Designing a nanobody against a bacterial PadR-family regulator

The surface in question belongs to a bacterial transcriptional regulator of the PadR family. It is made of two strands, the loops beside them and parts of two helices, and it offers a mix of hydrophobic side chains, charged groups and exposed backbone.

Target sequence: MFAKDSGLLQGTLELLVLKTLSWGPMHGYGIASWIETATGDVLRVEEGSLYPALYRMTRKGWITGAWGTSENNRKAKFYALTPDGRREYQEQTTGWQRFAAAVNQAVTSTTAPSWAR

Starting nanobody: QVQLVESGGGSVQAGGSLRLSCAASGSVSSVKVVGWFRQAPGKEREGVAALYIAFDIPYYANSVKGRFTVSLDNAKNTVYLQMNSLKPEDTALYYCAAGESSSGFLGNLSAVDYWGQGTQVTVSA

Predicted starting complex, target first:
């Protein structure tokens, strides 16, 4: 898995966690479920990826955790965006949109480079 | 069982302000989220603002961000909605609401456990 780039996957997962929590607090399973559903099951969110991401994001001050009551009337740890997390969500969304547009522009280009003409 | 009683509705011209109040009573310690919904004639009830109590973090519908502020006076068990820069499209019956679940409030009416009777807000052009 050369340069498989857990960094890119981590950044994408972190953005999607921020997006999930932009609608309200949620527990880990609910976060994973939303991401999988929203991406049409293209992205699988495993515990081995999600909980380390939640830990890192908590340490960065983007999210905070507290015990709450789930829709099944069970205790669960819920996560919510902090003010810093809301700002980070906005910045990462803007950055992603720019990046995705640039990549799409390149892959759909019909202008060959001068060396390939 | 939680009772919610709204007040502070009325008529105002566009650009004006109103402050809604909601007095909560009963078994309020079970409540995890409080907030406001609204329903315009012929439309579905929609979430406006929510405050998740354990976090003290507000959430808002995009249409009201920057104009409305939800707050809680926990000593008085009273939830407020300060509405500034009101527009005619803010005209609706405003409901105080509370939930015992820590998630799913604004986007899911089924997550609301208690409703008030509503207070009318009318914004004229």

Residues are numbered sequentially along each chain, without an antibody numbering scheme. All structures and outcomes here come from computation, and none has been measured at the bench. Each round makes one or two swaps in the working design, the best so far. The starting nanobody has no reliably predicted position on the target.

Q: Would you expect Y52F to help this binder engage the target?

A: No, it should hinder engagement. The swap removes the hydroxyl from the binder's Tyr52 in CDR2. Neither version docks convincingly, so there are no contacts to explain the drop. Tyr52 stays.

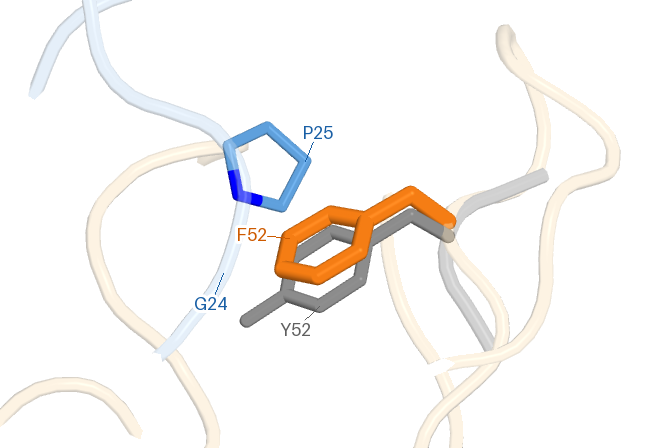
Y52F near the target's Gly24 and Pro25, with the old side chain gray, the new one orange and target residues blue. Throughout, dashed lines are the polar contacts of just the one model drawn; the description keeps to bonds found in a majority of the models.

Q: For binding to the target, is the S102E variant an upgrade or a downgrade?

A: A predicted upgrade, and a well-defined complex now appears. In CDR3, the new Glu102 hydrogen-bonds to the backbone of the target's Thr69 and lies against its Phe78. Glutamate plausibly has the length to cover the ring while reaching the backbone with its polar tip. S102E joins the working design.

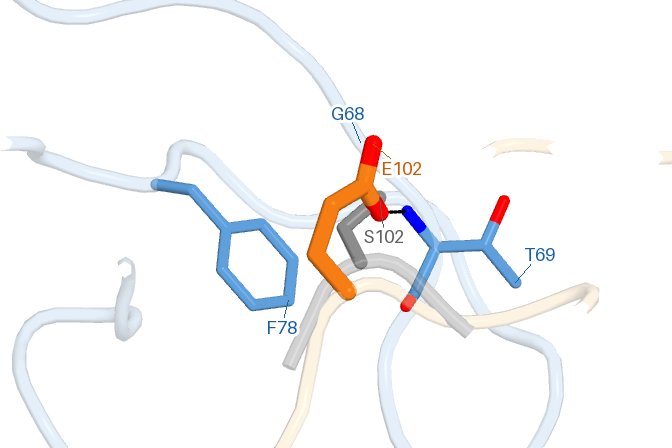
S102E with the target's Gly68, Thr69 and Phe78.

Q: Is this binder improved by E100K and S103Y together?

A: It appears so in the model. Position 103 in CDR3 trades serine's hydrogen bond to the target's Glu71 for a ring that rests against Met26, His27 and Glu71. The binder's Ser101 also settles against the target's Thr69, which position 100 only grazes as either glutamate or lysine. The broader coverage by tyrosine is a likely contributor, though this round cannot separate the swaps. Both are kept.

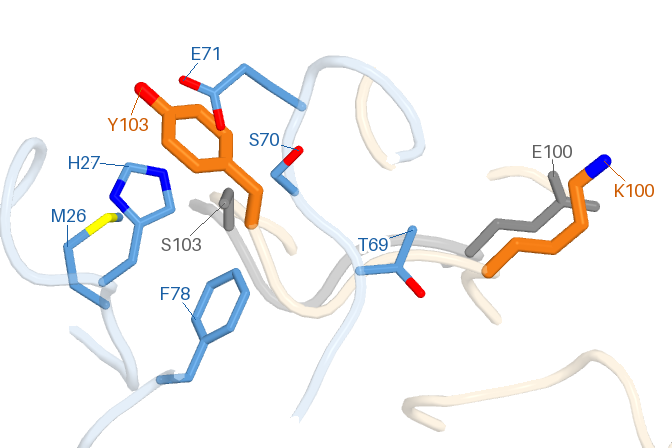
S103Y and E100K with the target's Met26, His27, Thr69 and Glu71.

Q: Were the binder to carry A54G and I57K, how would it fare against the target?

A: Likely far worse than the working design, with no dependable docking left. In CDR2, Ala54 only brushes the target's Ala66 and Trp67, and Ile57 brushes Thr64, Ala80, Leu81 and Thr82. Such light contacts hardly explain the loss. Glycine may loosen the loop, or lysine's charge may be unwelcome here. Neither is kept.

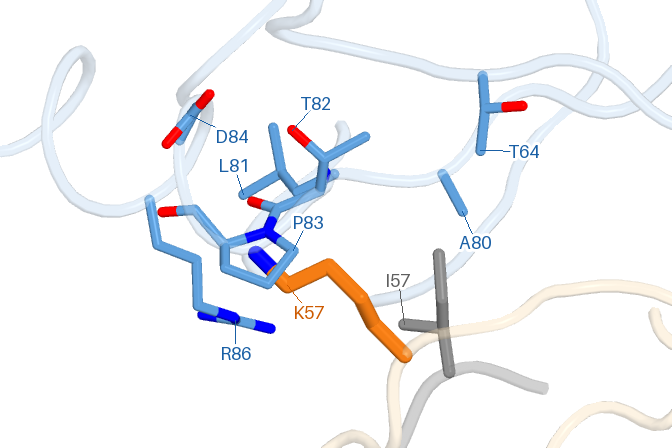
I57K laid onto the earlier design's pose, near the target's Thr64, Ala80, Leu81 and Thr82.

Q: Do Y52P and K100R affect how the binder binds the target?

A: They seem to: predicted binding weakens sharply, and the complex becomes uncertain. The binder's Tyr52 had leaned on the target's Pro25, while Lys100 hardly reached Thr69. Proline removes a ring and constrains the backbone, which looks more disruptive than exchanging two positive residues, but either could be responsible. Both are dropped.

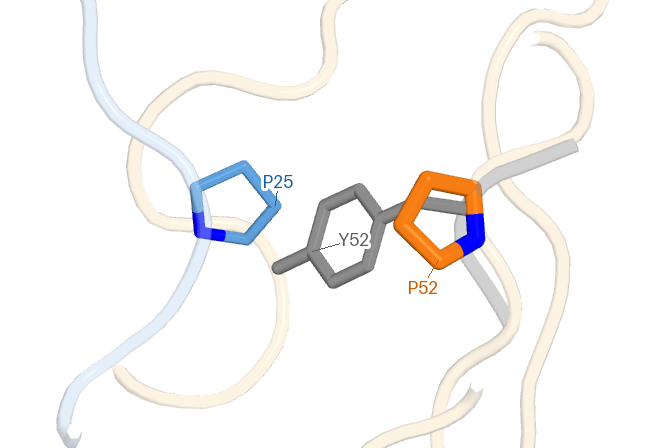
Y52P beside the target's Pro25.

Q: Should F55M with S101W help the binder engage?

A: No, the pair should hinder it badly, and no trustworthy placement remains. Phe55 in CDR2 had covered the target's Pro25, Thr64 to Ala66, and Phe78 to Ala80. Ser101 in CDR3 had sat against Thr69 and hydrogen-bonded to its backbone. Flexible methionine may fill the first site poorly, and tryptophan may crowd the second. The working design stands.

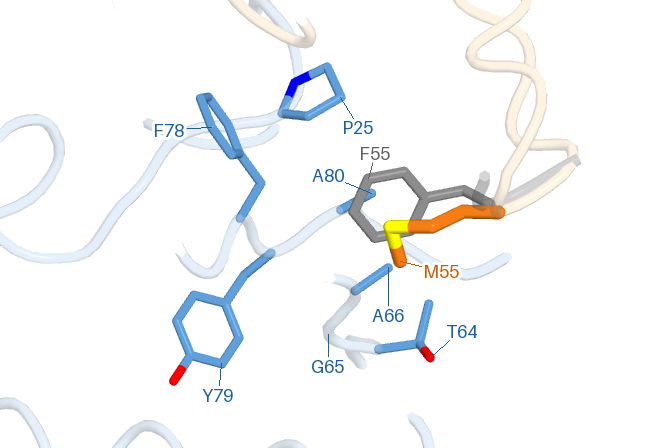
F55M laid onto the earlier design's pose, among the target's Pro25, Thr64, Ala66, Phe78 and Ala80.

Q: Is the variant with A54V and Y59A an upgrade or a downgrade?

A: A large predicted downgrade, with no clear binding mode. The binder's Tyr59 in CDR2 had hydrogen-bonded to the backbone of the target's Leu21 and Leu81 while touching Ser22 through Pro25 and Arg86. Alanine has neither the reach nor the hydroxyl for this. Extra bulk at position 54, next to the target's Ala66 and Trp67, could also hurt. Both swaps are discarded.

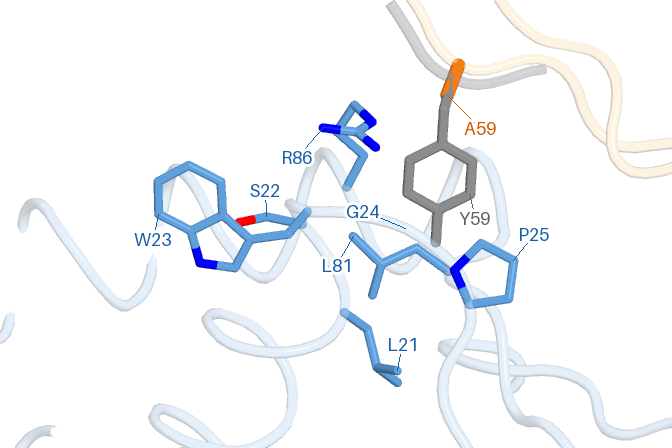
Y59A with the target's Leu21 to Pro25, Leu81 and Arg86.

Q: Is the binder improved by E102F and Y103S?

A: It appears not; modelled binding is much worse and the docking becomes unreliable. Phenylalanine cannot supply Glu102's hydrogen bond to the target's Thr69, and serine is too small to span Met26, His27 and Glu71 as Tyr103 does. Either loss could undermine CDR3, and neither swap stays.

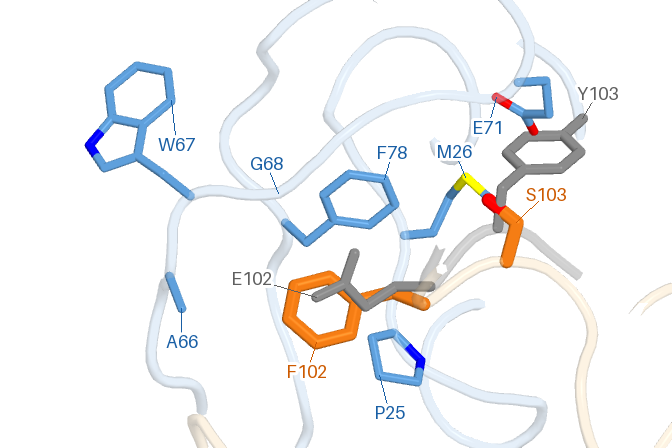
E102F and Y103S near the target's Met26, Gly68, Glu71 and Phe78.

Q: How would the binder fare with F55Y?

A: Likely far worse than the working design, with no settled position on the target. The only addition is a hydroxyl on the ring that sits among the target's Pro25, Gly65, Ala66, Phe78 and Ala80. This largely nonpolar site may lack the room or a hydrogen-bond partner for it. The swap is rejected.

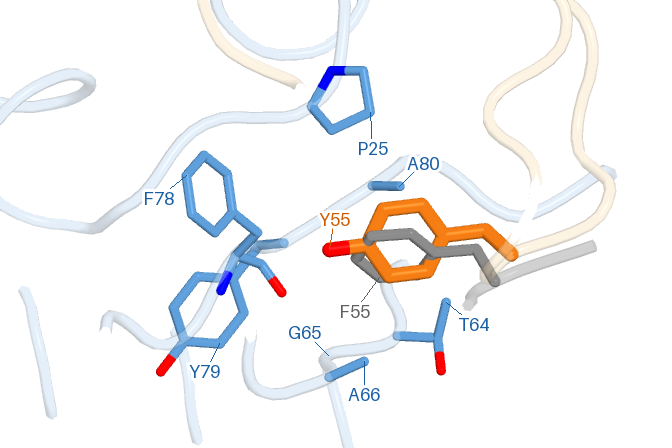
F55Y among the target's Pro25, Thr64 to Ala66 and Phe78 to Ala80.

Q: Does F55L affect how the binder binds?

A: It seems to: predicted binding improves. Leu55 keeps all of phenylalanine's target partners except Tyr79. Nearby, the binder's Ile57 now presses against the target's Thr64 and Ala80, and Tyr59 also reaches Ala80. A smaller hydrophobic side chain may let CDR2 sit closer, which would fit tyrosine's poor showing. F55L enters the working design.

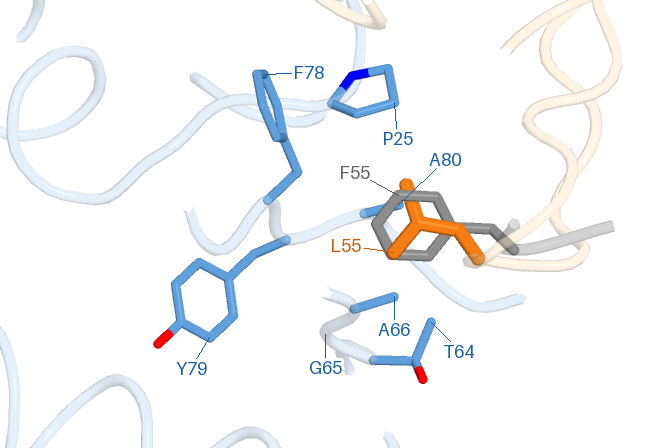
F55L among the target's Pro25, Thr64 to Ala66 and Phe78 to Ala80.

Q: Would you expect E102K and Y103S to help engagement?

A: No, they should hinder it severely, leaving no credible complex. Lysine reverses the charge of the binder's Glu102 and cannot accept a hydrogen bond from the target's Thr69 backbone. Serine removes the Tyr103 ring, which in the working design now contacts the target's Met26, Glu71 and Phe78. The blame cannot be divided, and both are dropped.

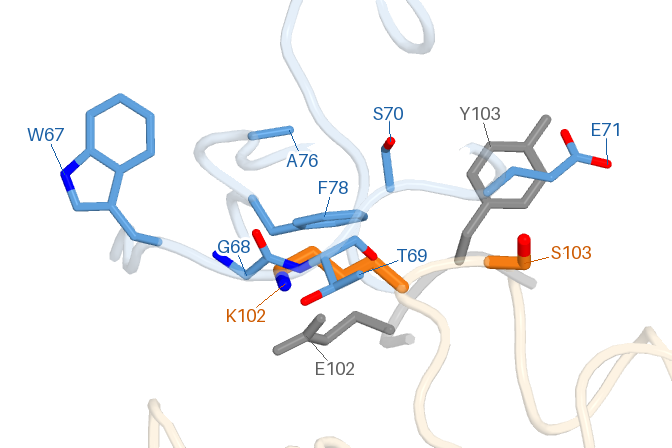
E102K and Y103S laid onto the earlier design's pose, near the target's Gly68, Thr69, Glu71 and Phe78.

Q: Are L55Y and Y103S together an upgrade or a downgrade?

A: A steep downgrade in the prediction, which no longer places the binder reliably. Tyrosine replaces Leu55 in the site around the target's Pro25 and Ala80, where it already did badly on its own. CDR3 meanwhile gives up its ring against Met26, Glu71 and Phe78. Neither swap is adopted.

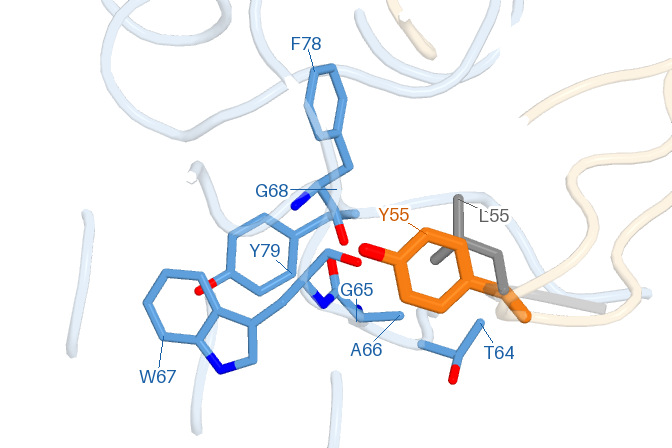
L55Y laid onto the earlier design's pose, near the target's Thr64 to Gly68, Phe78 and Tyr79.

Q: Is the binder improved by Y103G?

A: It appears not; computed binding falls a long way and the docking is lost. Glycine leaves no side chain to meet the target's Met26, Glu71 and Phe78, and may also make CDR3 floppier. This lone swap shows how much the model depends on position 103. Tyrosine stays.

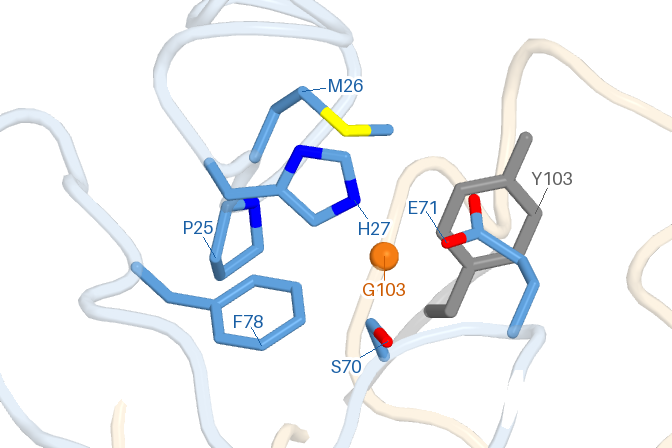
Y103G near the target's Met26, Glu71 and Phe78.

Q: Were the binder to carry Y59K and Y103K, how would it fare?

A: Likely much worse, with no firm placement. Both binder tyrosines had covered broad patches of the target: Tyr59 over Leu21 through Pro25 and Ala80, and Tyr103 over Met26, Glu71 and Phe78. Lysine is long but has no flat face, and at position 59 it could bring positive charge near the target's Arg86. Both tyrosines remain.

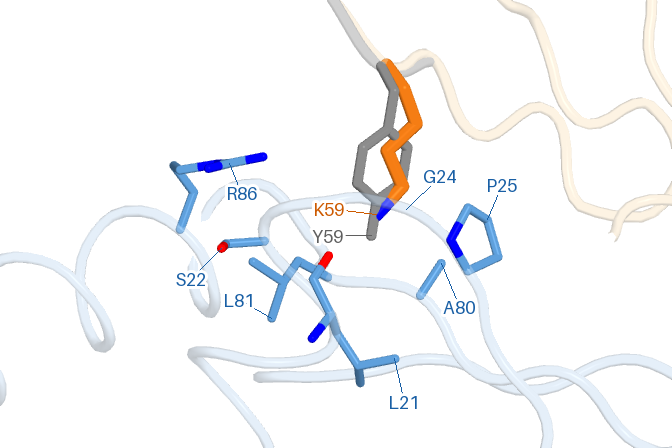
Y59K laid onto the earlier design's pose, near the target's Leu21, Pro25, Leu81 and Arg86.

Q: Does Y103S by itself affect binding?

A: It seems to: predicted binding weakens greatly, although the binder still docks. Ser103 hydrogen-bonds to the target's Glu71 but loses Met26 and Phe78. The binder's Ser101 stops nestling against Thr69, while Tyr59 picks up Arg86. The hydrogen bond is apparently a poor exchange for the ring's coverage, which supports crediting tyrosine in round 3. Tyr103 is retained.

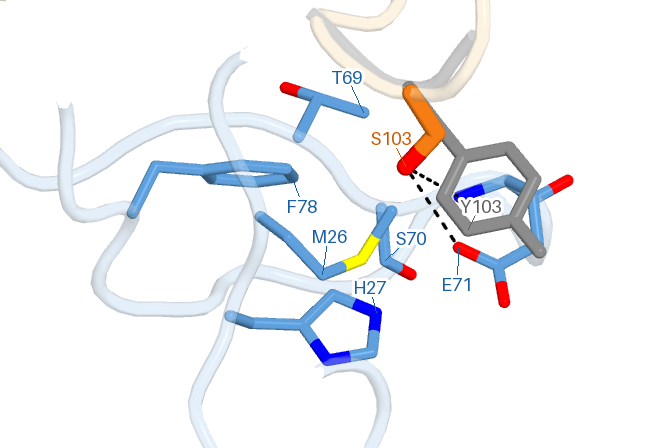
Y103S with the target's Met26, Thr69, Glu71 and Phe78.

Q: Should D56G with E102Y help the binder engage?

A: No, engagement should suffer greatly. Position 56 in CDR2 makes no lasting target contact either way. Tyr102 still touches the target's Gly68 and Phe78, but the hydrogen bond to Thr69 is gone. The binder's Leu55 and Tyr103 lose Phe78 and Ser101 loses its packing against Thr69, though Ile57 gains Leu81. The new ring may displace its neighbors, or glycine may alter CDR2. Neither is kept.

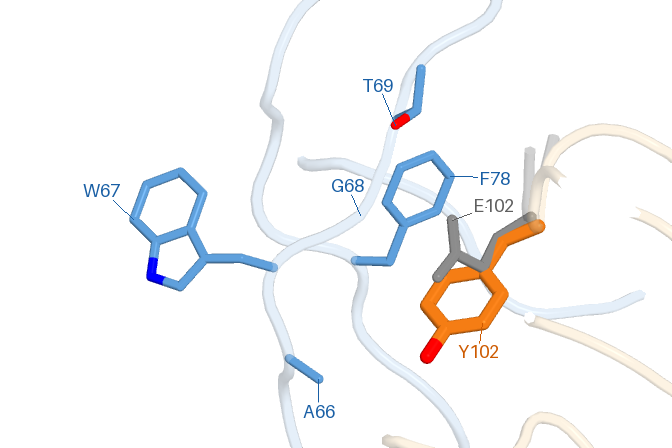
E102Y with the target's Gly68, Thr69 and Phe78.

Q: Is E102N an upgrade or a downgrade?

A: A large predicted downgrade. Asn102 keeps the target's Phe78 but loses Gly68 and the bond to Thr69. The binder's Ser101 also lets go of Thr69, and a new contact between Tyr59 and the target's Arg86 does not compensate. Shorter and uncharged, asparagine seems unable to hold CDR3 against the backbone. Glu102 stays.

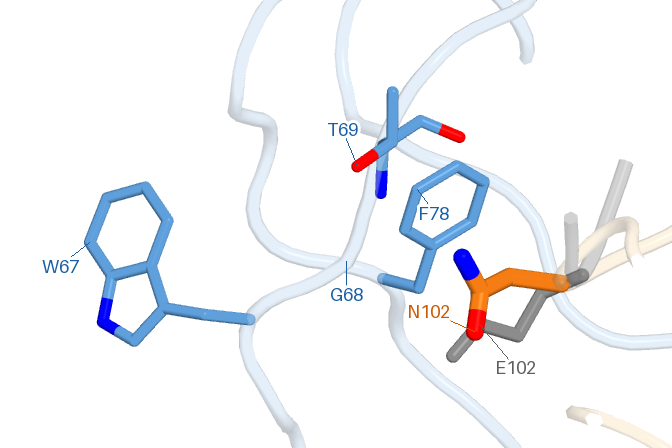
E102N with the target's Gly68, Thr69 and Phe78.

Q: Is the binder improved by E102Q and Y103Q?

A: It appears not; modelled binding is far worse. Gln102 preserves glutamate's contacts and adds a backbone-to-backbone hydrogen bond with the target's Thr69. Gln103 touches Met26 and Glu71, and both it and the binder's Ser101 bond to the Glu71 backbone. However, position 103 loses Phe78 and Ser101 no longer lies snugly against Thr69. The missing ring, the missing charge or both may outweigh the extra bonds, and the swaps are dropped.

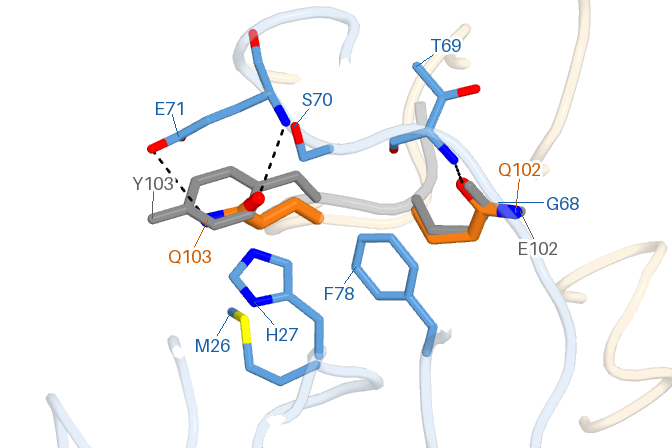
E102Q and Y103Q with the target's Met26, Gly68, Thr69, Glu71 and Phe78.

The best design overall comes from round 10 and carries F55L, E100K, S102E and S103Y. It is predicted to bind far better than the start, with a confidently modelled interface.

Final nanobody: QVQLVESGGGSVQAGGSLRLSCAASGSVSSVKVVGWFRQAPGKEREGVAALYIALDIPYYANSVKGRFTVSLDNAKNTVYLQMNSLKPEDTALYYCAAGKSEYGFLGNLSAVDYWGQGTQVTVSA

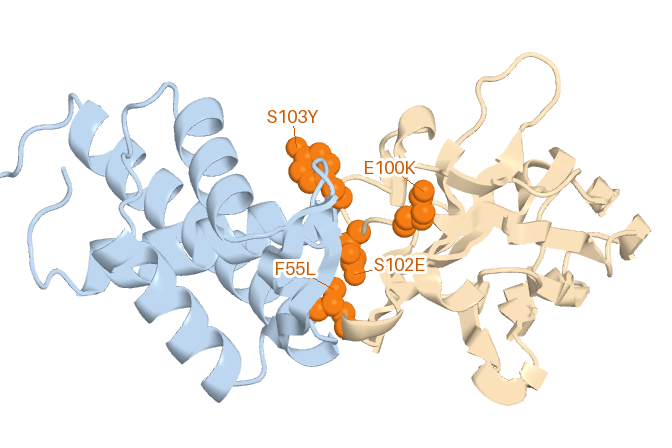
The whole final complex, with the target pale blue, the binder pale orange and side chains that differ from the start as orange spheres.

What does this target want from a binder? In CDR2, the predictions favor a compact hydrophobic side chain at position 55, with leucine ahead of phenylalanine, in the site lined by the target's Pro25, Phe78 and Ala80. They favor keeping Tyr59, which lies along the target's Leu21 to Pro25 and bonds to the Leu21 and Leu81 backbone. The binder's Tyr52 and Ile57 add supporting contacts.

In CDR3, they favor Ser101 bonding to the target's Thr69 and Ser70 backbone, Glu102 reaching past Phe78 to Thr69, and a tyrosine at 103 spanning Met26, Glu71 and Phe78. The case for the binder's Ser101, Ile57 and Tyr59 rests on contacts and paired swaps, and Lys100 has no demonstrated benefit of its own. The framework's Lys65 sits near the target's Arg86, a possible repulsion that remains untested.

The predictions argue against tyrosine at binder position 55, a short neutral side chain at 102, and trading the ring at 103 for a small or polar residue, even one that makes new hydrogen bonds.